# Side-chain swaps in a minibinder against 5-formyltetrahydrofolate cyclo-ligase

A surface rich in charged and amide side chains is already well served by water. A binder has to replace the hydrogen bonds it displaces while covering the nonpolar patches among them. That was the problem for a 65-residue minibinder at a largely helical site on 5-formyltetrahydrofolate cyclo-ligase from Clostridiaceae. All structures and effects on binding described here are predictions and may be mistaken.

Target sequence: MKSDLRKKIKNIRNNMDITNKMNLDNLIYNRIINSKNYIKSKMIFVYVSLKEEVDTHRLINKALLDGKSVCVPKIISKDEGMEAIKINKFQDLHKSKYDILEPLNFENKVDREYIDLILIPGISFDLKGGRIGYGGGFYDRFLNYNNLHSKNIGLCYEFQIVKKVPMDGFDMGVHGIITESREMYFN

Starting binder: MTKEEQIKILEEYAENNPYKIDKVKKALKKKYGLDLTEEDIKKILEGWYFKGLPIEQAIELLKKE

The two are predicted to dock like this:
């Protein structure tokens, strides 16, 4: 069920016209920077987007220019998950052996309780805060933290929204979603 | 921000994203039949990135020169 939905959505995303993706990313970017959660935030945890994801590279640069503190994921291992690492400039990011951009080390680790806003990737979302990730459970484990005070907001395109995400006991939801068309917040 | 700083930011953005100049050039040729130079593509990307222009609007401004 989850694997079928991942396959379907990945296929649509991978076949998206590049000019259409650019326009959708611009709309999402503008919604993010004008949102209350972004404007009020002081410490943002944001994924560093892969080519198929909603673009965050532009957003990372904008947040730093706005004087916000920015942290990004660095993978420890499949079994140990990831940490939030503060960066001072986009150029602090380097391609890992898996061709993903991340900080070089764990020296600037940020405690999760200081994060105001988490911008979360995913394959699919529903309108009750359900989320399907890439299958590694990295965000589900990261978000499962007793003193987490952040607003957890998913970034996706409208076609990634489904009627109902199949959620199991370890799956963590989001507090809202921003798409090219709208901002949605869940109770 | 100076124009030189803007160019540096855009070049790094393009290299680290799916929006590399050659890929955008190929996509515009396929979708619109436009045979654009790299300099034309840079102008389109500047309008998109710094001015927030939809790609189609950035293309129309380029045609007007």
């Amino acid at each position: 069920m989850k694997s079928d939905l991942r396959k379907k959505i990945k296929n649509i995303r991978n076949n998206m016209d590049i000019t259409n993706k650019m326009n959708l990313d611009n709309l999402i970017y503008n919604r993010i920077i004008n949102s209350k959660n972004y404007i009020k935030s002081k410490m943002i945890f944001v994924y560093v987007s892969l080519k198929e994801e909603v673009d965050t590279h532009r957003l990372i640069n904008k947040a730093l220019l706005d004087g916000k503190s920015v942290c990004v994921p660095k993978i420890i291992s499949k079994d140990e998950g990831m940490e939030a690492i503060k960066i001072n400039k986009f150029q602090d990011l380097h391609k890992s052996k898996y061709d993903i951009l991340e900080p070089l080390n764990f020296e600037n680790k940020v405690d999760r309780e200081y994060i105001d806003l988490i911008l979360i990737p995913g394959i699919s979302f529903d309108l009750k805060g359900g989320r399907i990730g890439y299958g590694g459970g990295f965000y589900d484990r990261f978000l499962n933290y007793n003193n987490l005070h952040s607003k957890n907001i998913g970034l996706c395109y409208e076609f990634q929204i489904v009627k109902k995400v199949p959620m199991d006991g370890f799956d963590m939801g989001v507090h809202g979603i921003i798409t090219e068309s709208r901002e949605m917040y869940f109770n | 921000m100076t124009k030189e700083e803007q160019i540096k930011i855009l070049e790094e953005y393009a290299e680290n994203n799916p929006y590399k100049i050659d890929k955008v050039k190929k996509a515009l040729k396929k979708k619109y039949g436009l045979d654009l130079t790299e300099e034309d593509i840079k102008k389109i990307l500047e309008g998109w990135y710094f001015k927030g222009l939809p790609i189609e609007q950035a293309i129309e401004l380029l045609k007007k020169e």

Each step altered the baseline, the best design up to that point.

## Step 1: proline 54 to methionine

The binder's Pro54, in the loop before helix 4, only grazed target Asn23. With methionine there, the design scored far below the baseline. No reliable pose emerged, and so faint an original contact did not explain why.

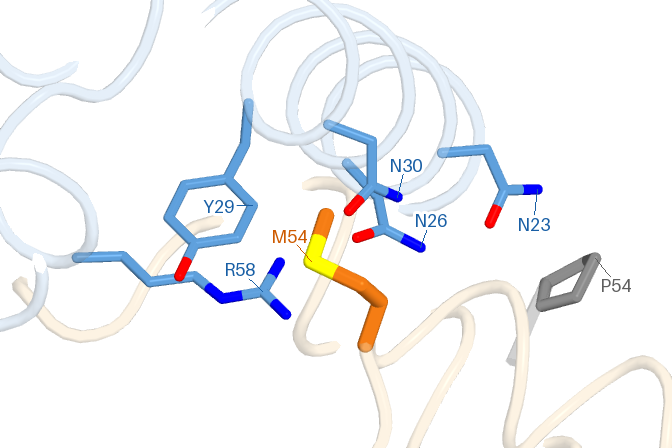
Proline 54 to methionine laid onto the earlier pose near target Asn23, Asn26 and Asn30, with the old side chain gray, the new one orange and target residues blue. Dashes in these pictures mark polar contacts in a single prediction; the text counts only contacts that most of the models share.

## Step 2: tyrosine 13 to histidine

In binder helix 1, Tyr13 hydrogen-bonded to target Asp55 and lay against Asp55, His57 and Arg58. The swap scored below the baseline. His13 kept only the packing on His57, although binder Met1 picked up target Leu65. The smaller ring probably could not reach as far as the tyrosine hydroxyl.

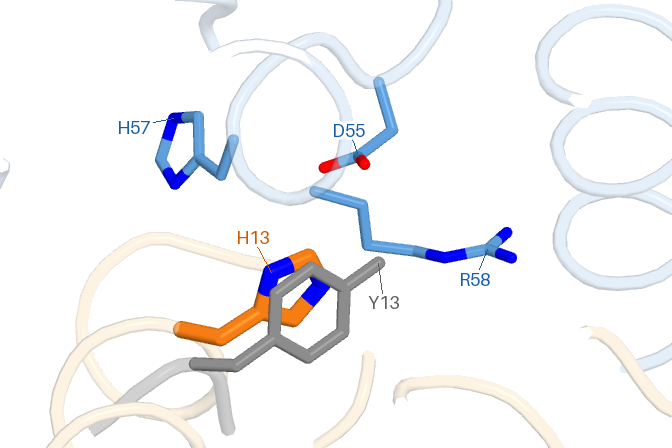
Tyrosine 13 to histidine, with target Asp55, His57 and Arg58.

## Step 3: glutamate 56 to aspartate

Glu56, in binder helix 4, formed a hydrogen bond with target Asn23. Shortening it gave a design that scored far below the baseline and could not be placed with confidence. The charge was unchanged, which suggested that the position of the carboxylate mattered.

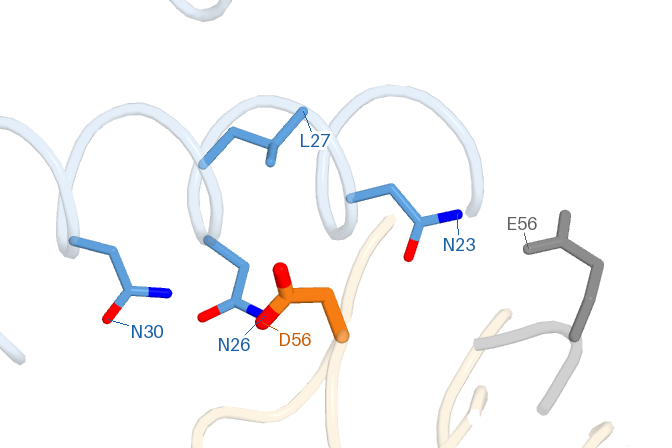
Glutamate 56 to aspartate superimposed on the earlier pose, near target Asn23, Asn26 and Leu27.

## Step 4: tyrosine 49 to lysine

Tyr49 of binder helix 3 rested on target Arg58 and shared a backbone hydrogen bond with it. The lysine variant scored far below the baseline, with no dependable pose. A flat ring suits the face of an arginine, whereas lysine presumably offered poorer packing and a repelling charge.

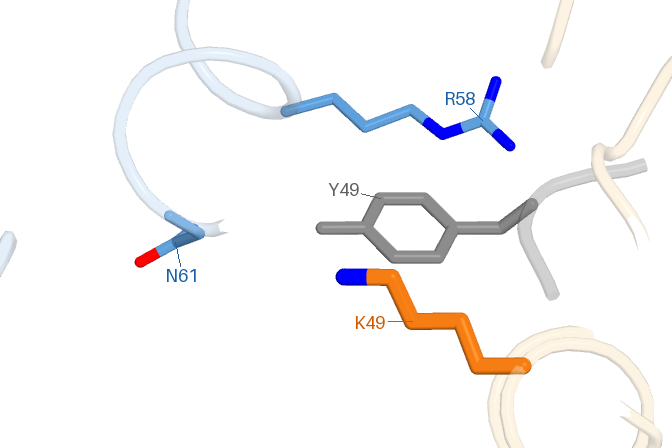
Tyrosine 49 to lysine on the earlier pose, with target Arg58 and Asn61.

## Step 5: asparagine 17 to serine

The binder's Asn17, in the loop after helix 1, hydrogen-bonded to target His57. Serine scored above the baseline and was carried forward. It only brushed His57, so the original bond appeared dispensable. A smaller residue may have suited the loop, but the contacts did not account for the gain.

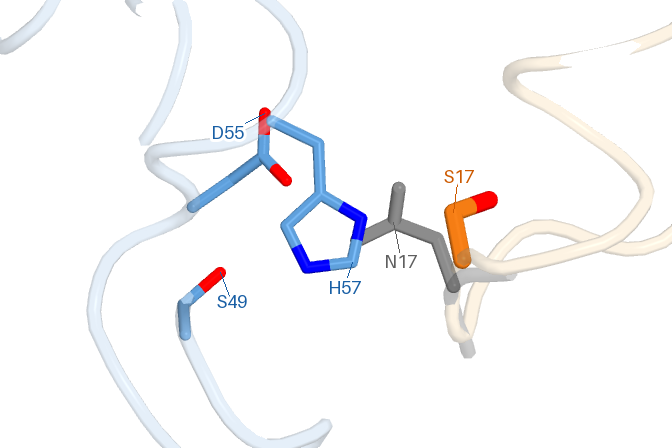
Asparagine 17 to serine, with target Ser49, Asp55 and His57.

## Step 6: proline 54 to methionine, with Ser17 in place

Binder Pro54 still made only glancing contact with target Asn23. On this background the swap scored far below the baseline. The pose was again uncertain, leaving no contacts to interpret.

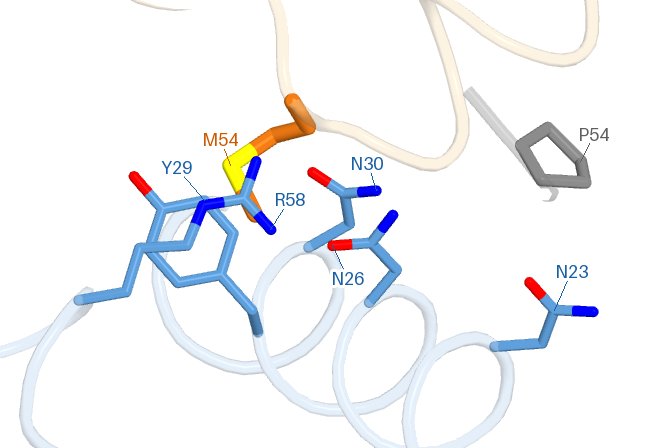
Proline 54 to methionine overlaid on the earlier pose, near target Asn23, Asn26 and Asn30.

## Step 7: glutamate 12 to phenylalanine and tyrosine 49 to isoleucine

Binder Glu12, in helix 1, hydrogen-bonded to target Gln91, while Tyr49 covered target Arg58. Together the swaps scored far below the baseline and yielded no trustworthy pose. Phenylalanine cannot replace that hydrogen bond and isoleucine has no ring, so either could have been responsible.

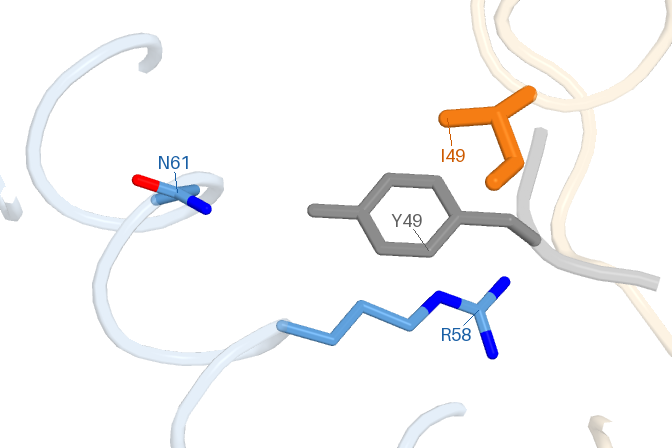
Tyrosine 49 to isoleucine laid onto the earlier pose, with target Arg58 and Asn61.

## Step 8: glutamate 56 to serine

This swap removed the binder carboxylate that bonded to target Asn23. It scored below the baseline. Ser56 made no lasting contact, and binder Asn16 left target Phe90, though Trp48 gained a backbone bond to target Arg58. Serine, like aspartate, was probably too short, but the contacts did not show why it cost less.

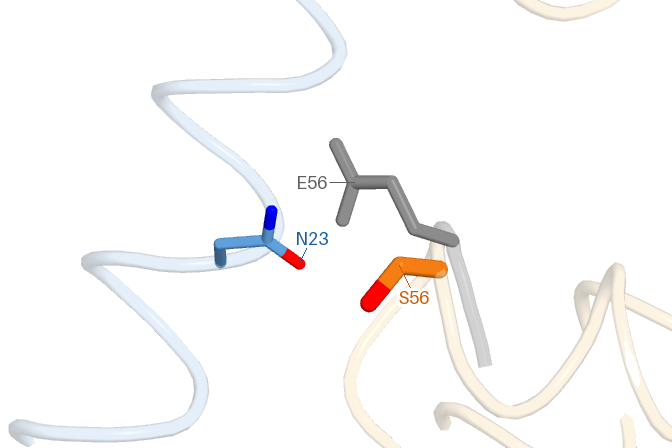
Glutamate 56 to serine, with target Asn23.

## Step 9: glutamate 46 to isoleucine

Glu46, in binder helix 3, had no steady contact with the target. The isoleucine variant scored above the baseline and replaced it. Ile46 also stayed clear of the target, so any benefit was presumably indirect, perhaps through the binder's own packing or charge.

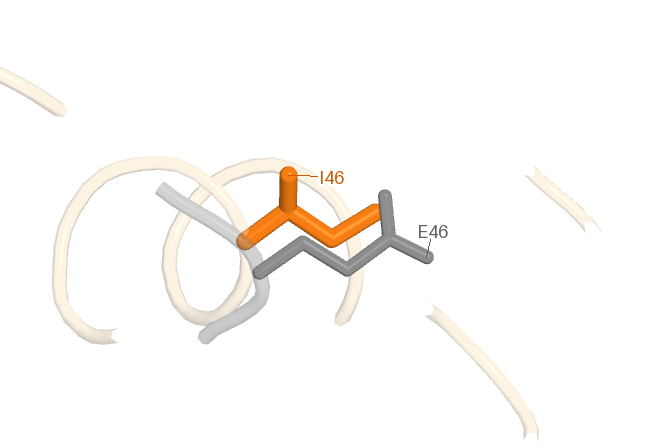
Glutamate 46 to isoleucine, with no target residue near enough to draw.

## Step 10: tyrosine 49 to phenylalanine and leucine 53 to isoleucine

Binder Tyr49 lay on target Arg58, and the loop residue Leu53 lightly touched target Asn23 and Asn26. Despite their similar chemistry, the replacements scored far below the baseline.

Phe49 kept the Arg58 contacts and added target Asn61, while Ile53 only skimmed Asn26. Amid other shifts, binder Tyr13 lost Arg58, Val24 lost target Met22, and Trp48 traded its backbone bond with Asn26 for one with Arg58. The missing hydroxyl or the branching of isoleucine might have shifted the fit.

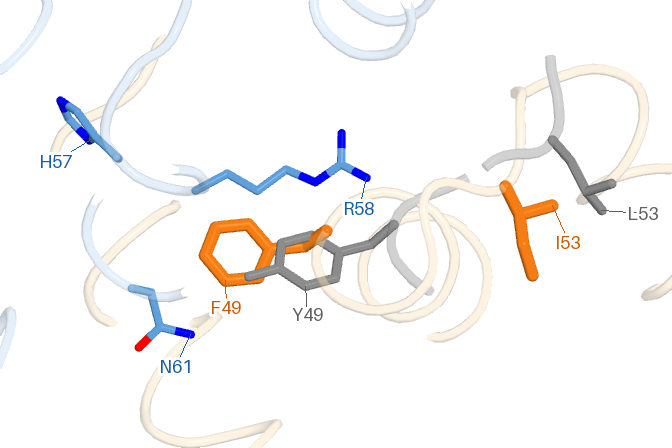
Tyrosine 49 to phenylalanine and leucine 53 to isoleucine, with target His57, Arg58 and Asn61.

## Step 11: valine 24 to glutamate and lysine 31 to methionine

In binder helix 2, Val24 packed against target Met22, and Lys31 formed a salt bridge with target Asp17 and a hydrogen bond with target Thr19. The pair scored far below the baseline, and no convincing pose was found. A charge beside Met22 and the loss of the lysine's amine were both plausible causes.

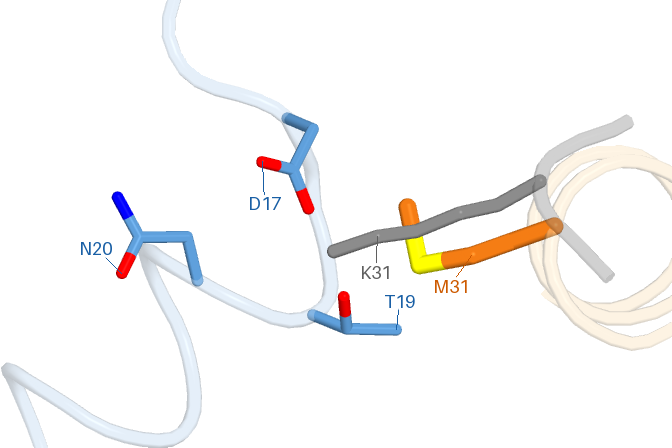
Lysine 31 to methionine, with target Asp17, Thr19 and Asn20.

## Step 12: alanine 27 to leucine and tryptophan 48 to phenylalanine

Ala27 of binder helix 2 touched target Ile18. Trp48 of helix 3 packed on target Met22 and Asn26, with hydrogen bonds to the Met22 backbone and to Asn26. This variant scored far below the baseline and lacked a credible pose. Leucine may have crowded Ile18, or the indole's size and NH donor may have been missed.

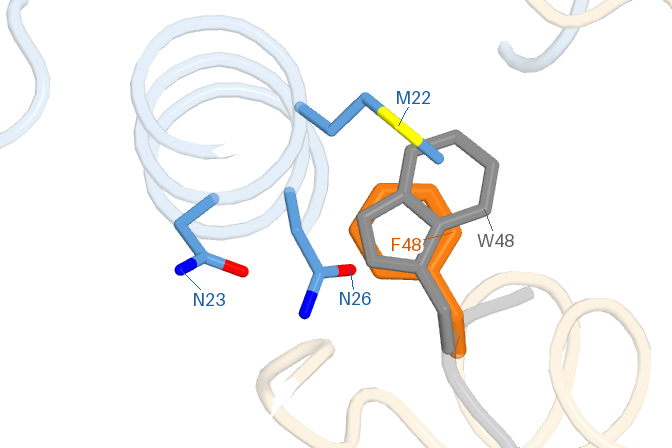
Tryptophan 48 to phenylalanine, with target Met22, Asn23 and Asn26.

## Step 13: tyrosine 49 to aspartate

Here an acid replaced the binder ring that covered target Arg58. The result scored far below the baseline, with its pose unresolved. Since both charges had now fared poorly, the arginine seemed to favor a broad packing partner over a possible salt bridge.

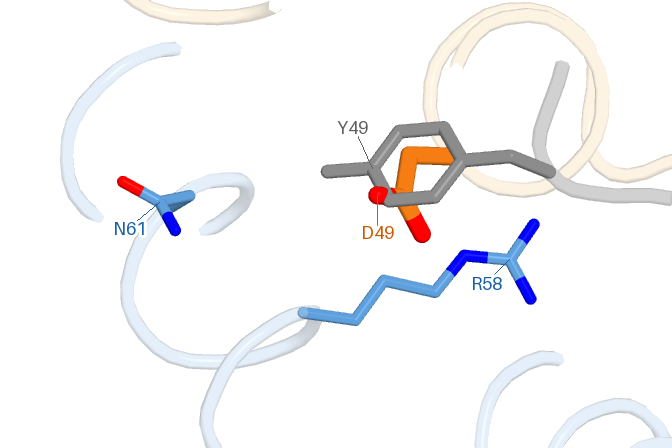
Tyrosine 49 to aspartate placed on the earlier pose, with target Arg58 and Asn61.

## Step 14: tyrosine 13 to leucine

Binder Tyr13 still spanned target Asp55, His57 and Arg58, bonding to Asp55. Leucine scored far below the baseline. Like histidine, it retained only His57. Binder Tyr19 gained packing on Asp55, and a backbone bond to target Asn26 passed from Trp48 to Gly52. Both replacements pointed to a need for tyrosine's reach and hydroxyl.

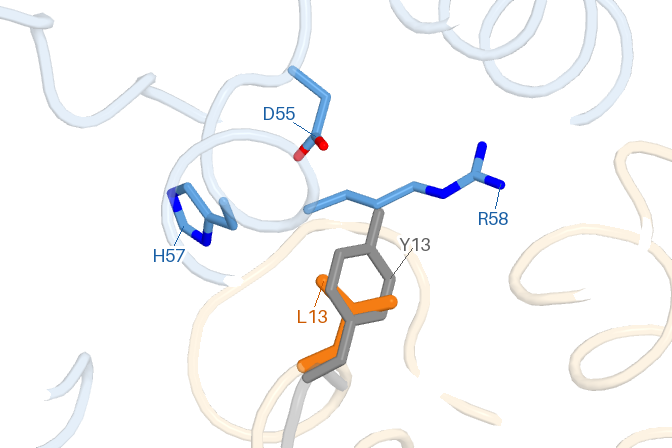
Tyrosine 13 to leucine, with target Asp55, His57 and Arg58.

## Step 15: glutamate 15 to lysine and proline 54 to methionine

Glu15, in binder helix 1, had no regular target partner, and Pro54 just met target Asn23. The combination scored above the baseline and was kept. Lys15 made no steady contact, but Met54 packed on target Asn23, Asn26 and Leu27, and binder Gly52 and Leu53 gained backbone bonds to Asn26.

The loop may have settled closer to the target. Yet the same methionine swap had fared badly without Lys15 and Ile46, so its effect appeared to depend on context, and neither swap could take sole credit.

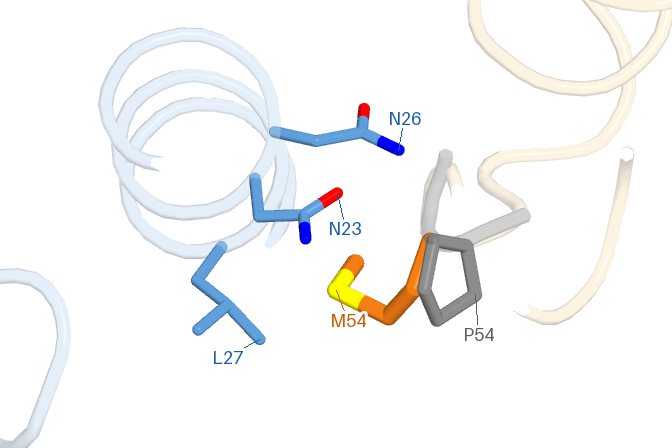
Proline 54 to methionine, with target Asn23, Asn26 and Leu27.

## Step 16: methionine 54 to glutamine

Binder Met54 lay across target Asn23, Asn26 and Leu27. Glutamine scored about level with the baseline, which stayed unchanged. Gln54 packed on Asn23 and hydrogen-bonded to its backbone, while backbone bonds from binder Asn16 to target His57 and from Gly52 to Asn26 disappeared. The new bond may have offset the lost contacts.

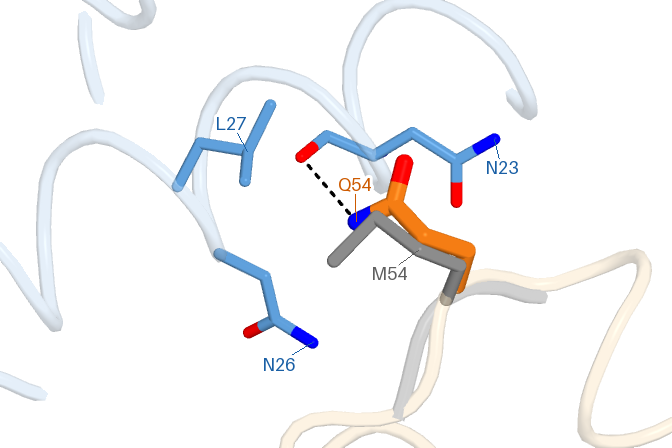
Methionine 54 to glutamine, with target Asn23, Asn26 and Leu27.

## The final design

The best design came from step 15 and carried Lys15, Ser17, Ile46 and Met54. It scored far above the start, with a confidently predicted interface.

Final binder: MTKEEQIKILEEYAKNSPYKIDKVKKALKKKYGLDLTEEDIKKILIGWYFKGLMIEQAIELLKKE

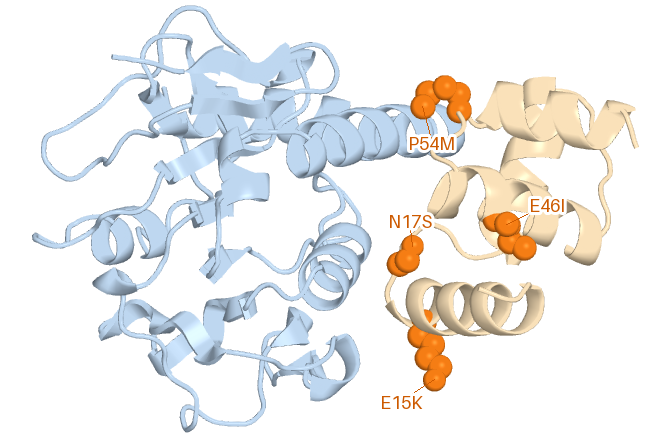
The final complex, with the target pale blue, the binder pale orange and the side chains that differ from the start as orange spheres.

## What this target wants from a binder

The predictions favored tyrosine at binder position 13, reaching target Asp55, His57 and Arg58, and at position 49, covering Arg58. They also favored the full length of Glu56 opposite target Asn23. Shorter residues at 13 and 56, and either charge at 49, were choices to avoid.

Target Met22 was covered by binder Tyr19, Val24, Trp48 and Ile55, with Ala27 against target Ile18. Binder Lys31 paired with target Asp17, and Glu12 with target Gln91. These positions were changed only in pairs or not at all, so the case for preserving each one was less direct.

The modelled gains came from changes at the margins: serine at 17, isoleucine at 46, and lysine at 15 together with methionine at 54. With the others in place, position 54 accepted a long, uncharged side chain, either nonpolar or polar, beside target Asn23. Methionine there was disfavored on the backgrounds lacking Lys15 and Ile46.